Q: What is the target, and where does the antibody sit on it?

A: It is a bacterial transcriptional regulator of the AraC family. The site combines a largely hydrophobic helical surface with neighbouring loops and strands and several acidic side chains.

Q: Here are the starting sequences, each chain numbered sequentially rather than by an antibody scheme.

Target: MDKTIKTELGNIQKVKVEKMYFLYTEVANDPESQQAAWPQFEASFPSLTGRKMFGLDYDDRKAYRVCSLVLDQDEGETYGLDQFEFEGGDYMRLRLNFEPPKLYEMIGPAYGLLIGQYEDSIDWSLPFIEQYKAHNILDIMVPVKGEE

Antibody Fv: VH: EVKLHQSGAELVNPGASVKISCKAPGYKETLALVEWVKQRPGHGLEWIGEIFRPRGRINYNEKFKDKATFTADTSSNTAYMQLSSLTSDDSAVYYCAKSRIYYWGQGTTVTVSS VL: DIELTQSPSSMYASLGERVTITCKASQDIYGFLNWFQQKPGKSPKTLIYHANILEDGVPSRFSGSGSGQDYSLIISSLEFEDMGIYYCLQNFMFPFTFGGGTKLELK

What kind of evidence is there for the mutants?

A: All structures and outcomes here are computed predictions, and none has been checked by experiment. Each mutant is compared with its parent, the best design up to that point.

Q: What does light-chain F32Y, in CDR-L1, do?

A: Predicted binding is greatly reduced. Light-chain Phe32 rests against target Leu9, Pro109 and Leu113. Tyrosine keeps these contacts and adds a hydrogen bond to the Pro109 backbone, while heavy-chain Arg55 loses its salt bridge to target Asp59. Burying a hydroxyl in this hydrophobic patch may cost more than the new bond repays.

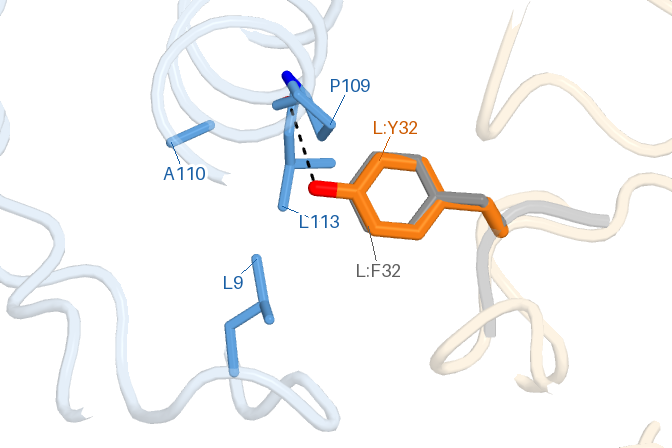
Light-chain F32Y beside target Leu9, Pro109 and Leu113, with the old side chain gray, the new one orange and target residues blue. Dashes in these pictures mark polar contacts in a single prediction; some don't hold up in repeat predictions, and the text doesn't count them.

Q: And light-chain I53N, in CDR-L2?

A: It scores above the parent and replaces it. The isoleucine has no stable contact, whereas asparagine hydrogen-bonds to the backbone of target Lys6. Light-chain Tyr49 also meets target Ile5, and other backbone bonds come and go. A small amide probably suits this loop's available backbone better than a hydrocarbon does.

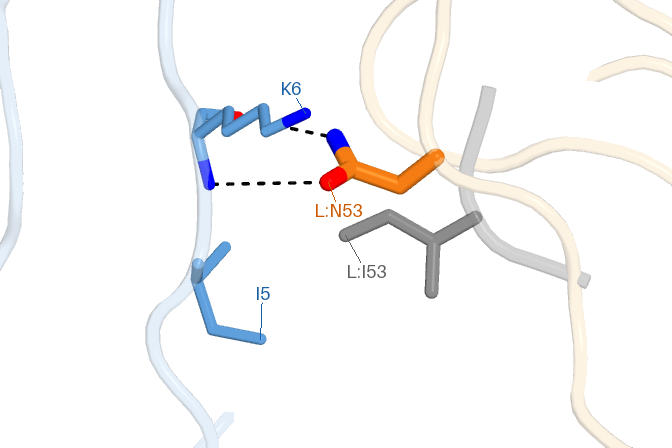
Light-chain I53N with target Ile5 and Lys6.

Q: How about heavy-chain K28H+K98T, in CDR-H1 and CDR-H3?

A: This mutant scores far below the parent. Heavy-chain Lys28 only grazes target Asp120, and histidine loses that touch. Heavy-chain Lys98 forms salt bridges with target Glu119 and Asp120, which short, neutral threonine cannot replace, and nearby backbone bonds to Glu119 vanish too. The lost charge pairing is the likelier cause, though the mutations are not separated.

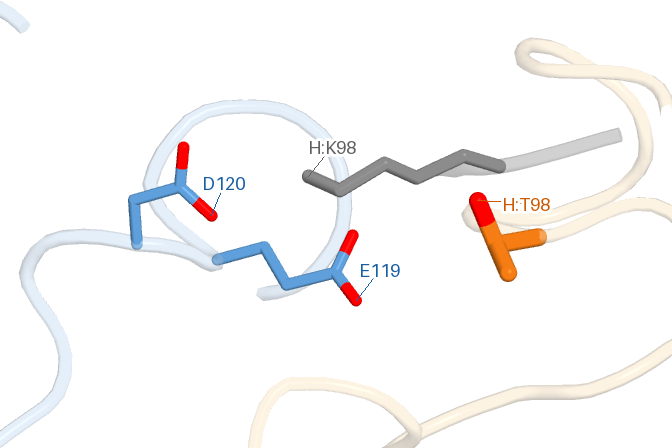
Heavy-chain K98T with target Glu119 and Asp120.

Q: What comes of heavy-chain I101F+Y102R in CDR-H3, with light-chain F92L in CDR-L3?

A: Predicted binding is improved, and all three are carried forward. Unlike the tyrosine, heavy-chain Arg102 reaches the target, hydrogen-bonding to Gln117 and the Gly116 backbone. Heavy-chain position 101 has no lasting contact either way, and light-chain Leu92 covers target Met106 and Pro109 as phenylalanine does. Arginine's reach is a plausible explanation, but the gain belongs to the set.

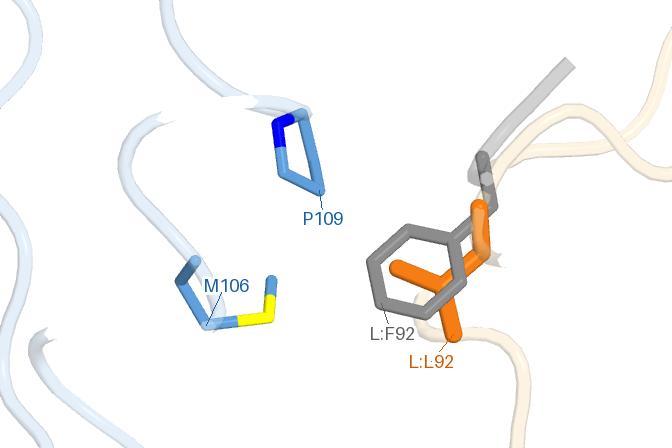
Light-chain F92L with target Met106 and Pro109.

Q: What about heavy-chain V34A, in CDR-H1?

A: It scores level with the parent, which stays. Neither side chain engages the target, and losing light-chain contacts with target Lys3 and Ile5 has no evident cost.

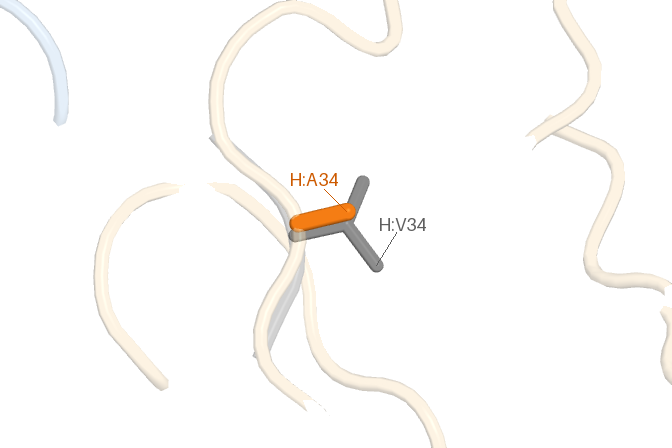
Heavy-chain V34A, with no target residue near enough to draw.

Q: And heavy-chain R53K+R55H, in CDR-H2?

A: Predicted binding is essentially unchanged, so the pair is not kept. Heavy-chain Arg53 pairs with target Asp59 and lies against Trp124, while heavy-chain Arg55 pairs with target Asp57 and Glu130. Afterwards, lysine merely brushes target Lys62 and histidine hydrogen-bonds to target Asp57. These salt bridges seem to add little, perhaps because water competes well for the charges.

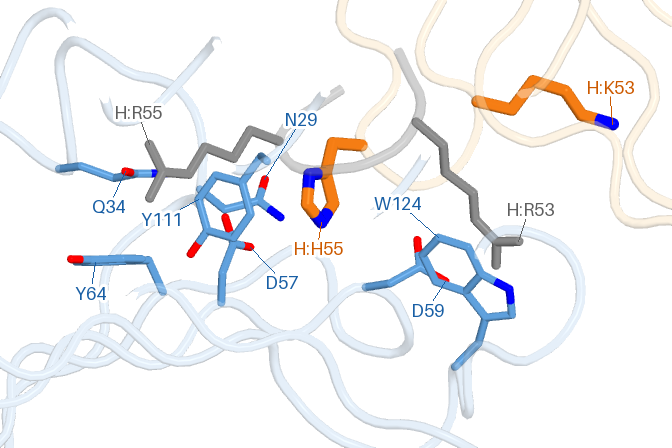
Heavy-chain R53K+R55H with target residues including Gln34, Asp57, Asp59 and Trp124.

Q: How does heavy-chain F52M+S99D fare, together with light-chain E55L?

A: It scores below the parent. In CDR-H2, methionine preserves phenylalanine's contact with target Ile115, and the CDR-L2 position makes no steady contact before or after. In CDR-H3, heavy-chain Ser99 sits against target Gly116 and hydrogen-bonds to Glu119 through both backbone and hydroxyl. Aspartate loses the side-chain bond and brings negative charge close to target Glu119 and Asp120, so repulsion may contribute.

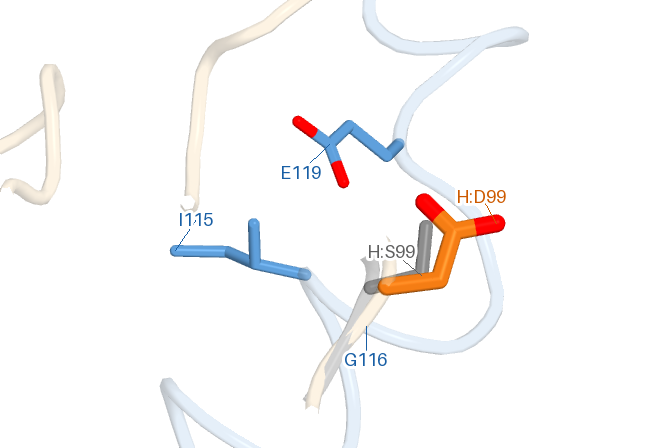
Heavy-chain S99D with target Ile115, Gly116 and Glu119.

Q: What about heavy-chain S99L with light-chain D56W?

A: Predicted binding is sharply reduced. Leucine touches target Gly116 and Glu119, but serine's hydrogen bonds are gone. In CDR-L2, tryptophan gives up aspartate's faint contact with target Lys3. A greasy group beside a carboxylate deprived of its partner is a likely penalty, although the tryptophan may share the blame.

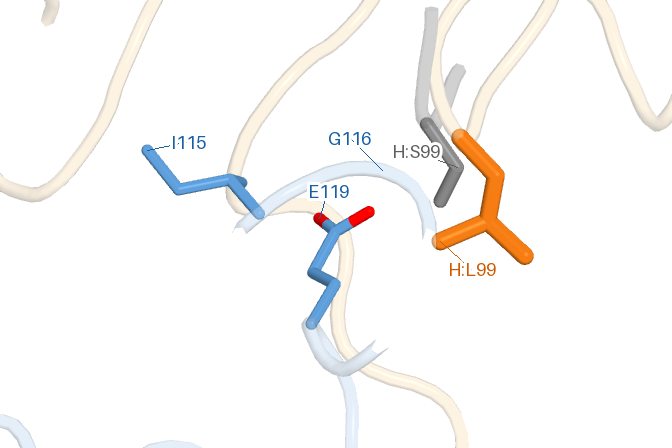
Heavy-chain S99L with target Ile115, Gly116 and Glu119.

Q: And heavy-chain S99V with light-chain Y49D?

A: That scores far below the parent as well. Valine still meets target Gly116 but makes no hydrogen bond to Glu119. Aspartate removes the framework tyrosine's packing against target Ile5, and heavy-chain contacts with target Ile115 and Gln117 also go. Each of these serine replacements lacks the hydroxyl, which suggests that it matters, but each comes with other mutations.

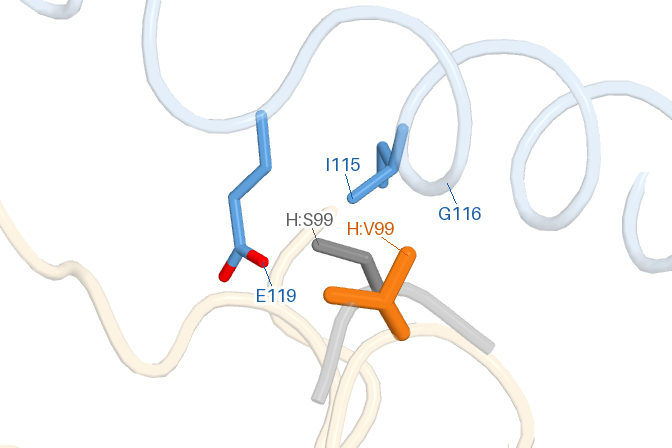
Heavy-chain S99V with target Ile115, Gly116 and Glu119.

Q: What happens with light-chain L92Y?

A: Predicted binding is about the same, and leucine stays. Tyrosine covers the same target Met106 and Pro109 and adds a hydrogen bond to target Lys102. Hydrophobic coverage appears to be what counts at this CDR-L3 position, with a bond to a flexible lysine worth little.

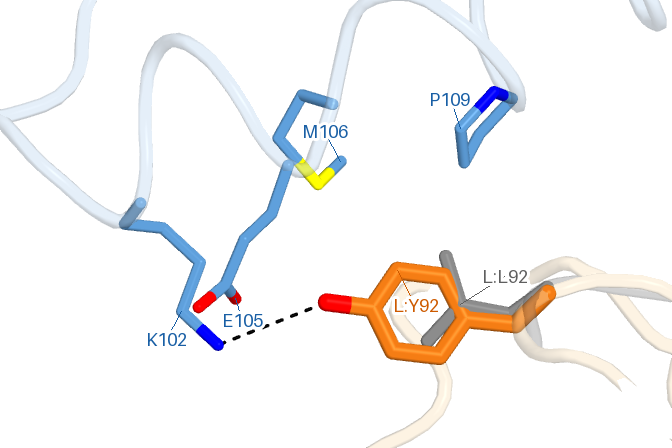
Light-chain L92Y with target Lys102, Met106 and Pro109.

Q: And heavy-chain R102K?

A: It scores on a par with the parent, which keeps arginine. Lysine only skims target Gly116 and Gln117, without arginine's hydrogen bonds, while light-chain Tyr49 gains contact with Gln117. A long, positive side chain may matter more than those particular bonds.

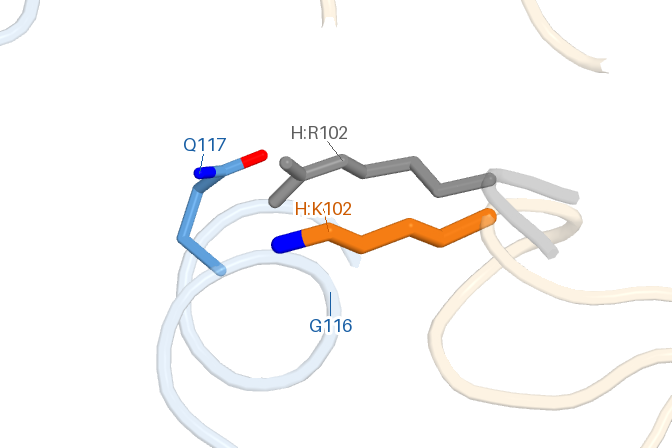
Heavy-chain R102K with target Gly116 and Gln117.

Q: What of heavy-chain T30I+R57P with light-chain L54F?

A: Predicted binding hardly moves, and none is adopted. In CDR-H1, isoleucine turns threonine's marginal contacts into packing and a backbone hydrogen bond with target Asp120. Proline in CDR-H2 drops a slight touch on target Pro31, and phenylalanine in CDR-L2 loses a backbone bond to target Lys3. These changes may cancel, or each may be minor.

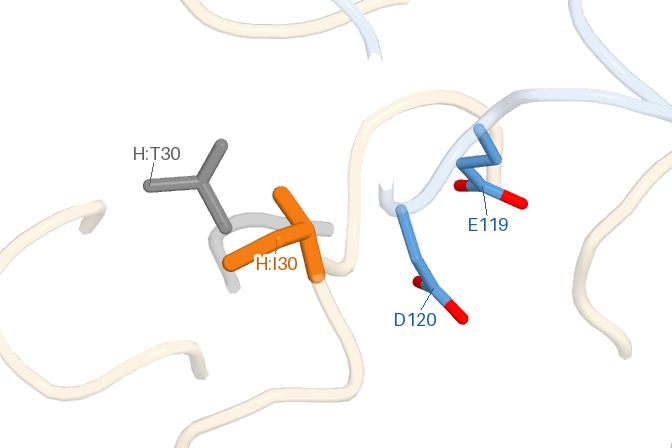
Heavy-chain T30I with target Glu119 and Asp120, the old binder overlaid on the new pose.

Q: How about heavy-chain R55I with light-chain L54K?

A: The mutant scores about even, so the parent stands. Isoleucine gives up all of arginine's contacts, including salt bridges to target Asp57 and Glu130. The light-chain lysine only brushes target Lys3, where leucine makes a backbone bond. Heavy-chain Arg55 again looks dispensable, however well connected it appears.

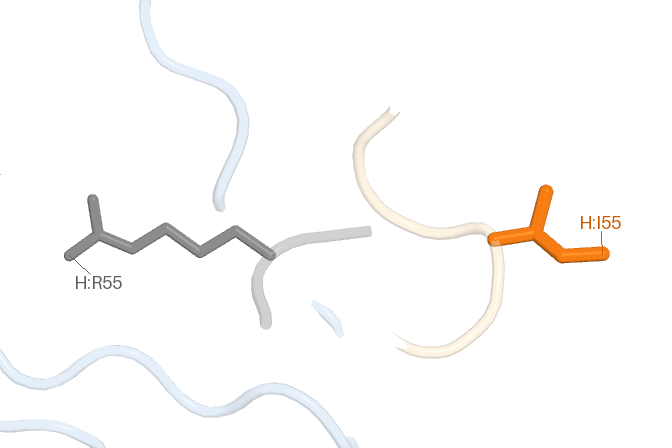
Heavy-chain R55I, with no target residue close enough to show.

Q: And heavy-chain L31I, in CDR-H1?

A: Predicted binding is effectively unchanged, and leucine remains. Both isomers just graze target Glu119, so the different branching probably has little to act on.

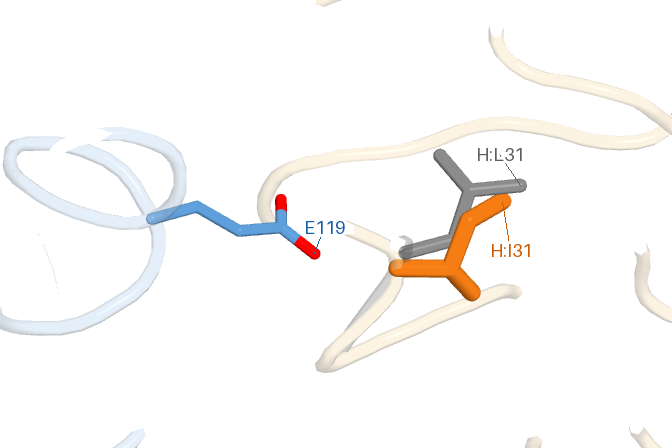
Heavy-chain L31I with target Glu119.

Q: What does heavy-chain T30I+R57H do with light-chain E55Q?

A: It scores much like the parent and is set aside. Heavy-chain Ile30 again bonds through its backbone to target Asp120, now leaning on Trp124, and heavy-chain His57 settles against target Pro31. The glutamine, like the glutamate, has no stable contact. Light-chain contacts with target Ile5 and Lys6 are lost, possibly offsetting the gains.

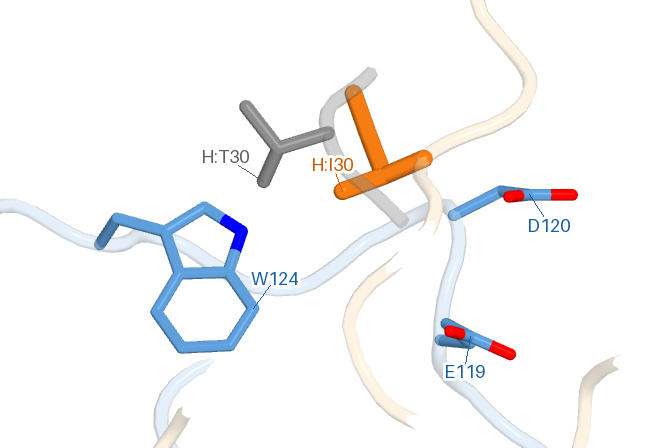
Heavy-chain T30I with target Glu119, Asp120 and Trp124.

Q: And heavy-chain F52L+R53A, in CDR-H2?

A: Predicted binding is improved, making this the new parent. Leucine contacts target Ile115 and Trp124, where the parent's phenylalanine meets only Ile115. Alanine gives up arginine's salt bridge to target Asp59 and its contact with Trp124. Trimming both side chains may let the loop fit this hydrophobic surface better, but neither mutation can be credited alone.

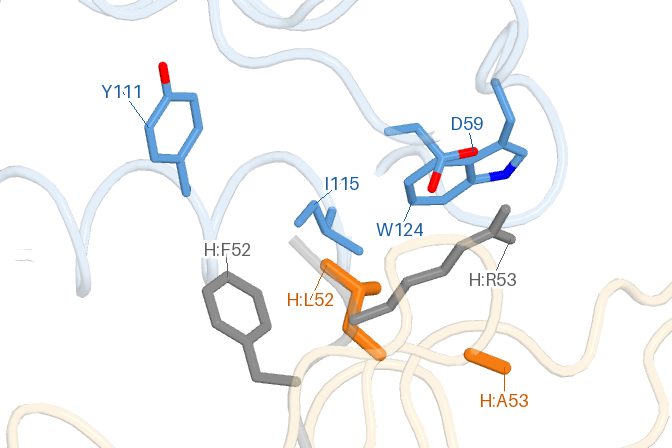
Heavy-chain F52L+R53A with target Asp59, Tyr111, Ile115 and Trp124.

Q: What about heavy-chain R102G?

A: It scores below the parent, so arginine is retained. Glycine loses the hydrogen bond to target Gln117, and heavy-chain Lys98 loses its salt bridge to target Glu119. Since lysine is tolerated here, the cost may lie in lost length or charge, or in a floppier CDR-H3.

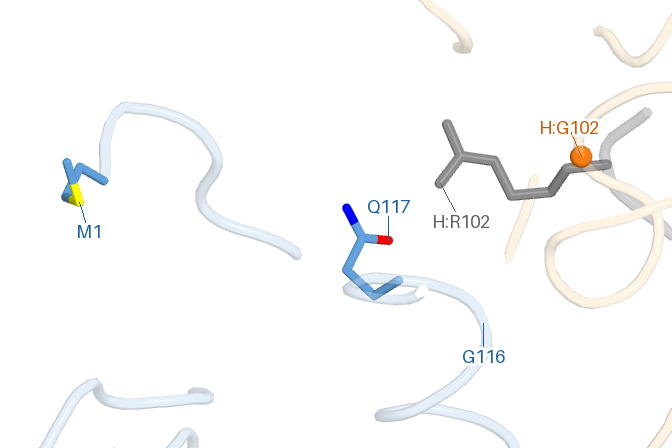
Heavy-chain R102G with target Met1, Gly116 and Gln117.

Q: Which design comes out best overall?

A: The one carrying heavy-chain F52L+R53A+I101F+Y102R and light-chain I53N+F92L. It scores far above the starting design, and its interface is predicted with confidence.

Its sequence is: VH: EVKLHQSGAELVNPGASVKISCKAPGYKETLALVEWVKQRPGHGLEWIGEILAPRGRINYNEKFKDKATFTADTSSNTAYMQLSSLTSDDSAVYYCAKSRFRYWGQGTTVTVSS VL: DIELTQSPSSMYASLGERVTITCKASQDIYGFLNWFQQKPGKSPKTLIYHANNLEDGVPSRFSGSGSGQDYSLIISSLEFEDMGIYYCLQNLMFPFTFGGGTKLELK

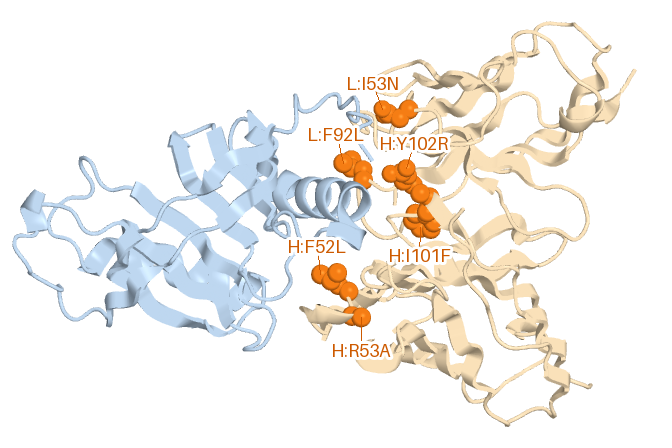
The final complex, with the target pale blue, the binder pale orange and side chains that differ from the start as orange spheres.

Q: So what does this target want from a binder?

A: Around target Glu119 and Asp120, the predictions favor positive charge and hydrogen-bond donors: lysine at heavy-chain 98 and a small serine at 99, both inferred from combined mutations. Nearby, they favor a long, basic residue at heavy-chain 102, facing target Gln117.

On the hydrophobic surface, they favor phenylalanine at light-chain 32 against target Leu9, Pro109 and Leu113, and leucine or an aromatic ring at light-chain 92 over target Met106 and Pro109. Leucine at heavy-chain 52, paired with alanine at 53, suits target Ile115 and Trp124. Along the target's N-terminal loop, asparagine at light-chain 53 gives the backbone a polar partner.

The predictions argue against a hydroxyl on the light-chain 32 ring and glycine at heavy-chain 102, and probably against removing the charge at heavy-chain 98 or putting acidic or hydrophobic residues at 99. The CDR-H2 salt bridges appear optional, and an extra hydrogen bond does not by itself improve predicted binding.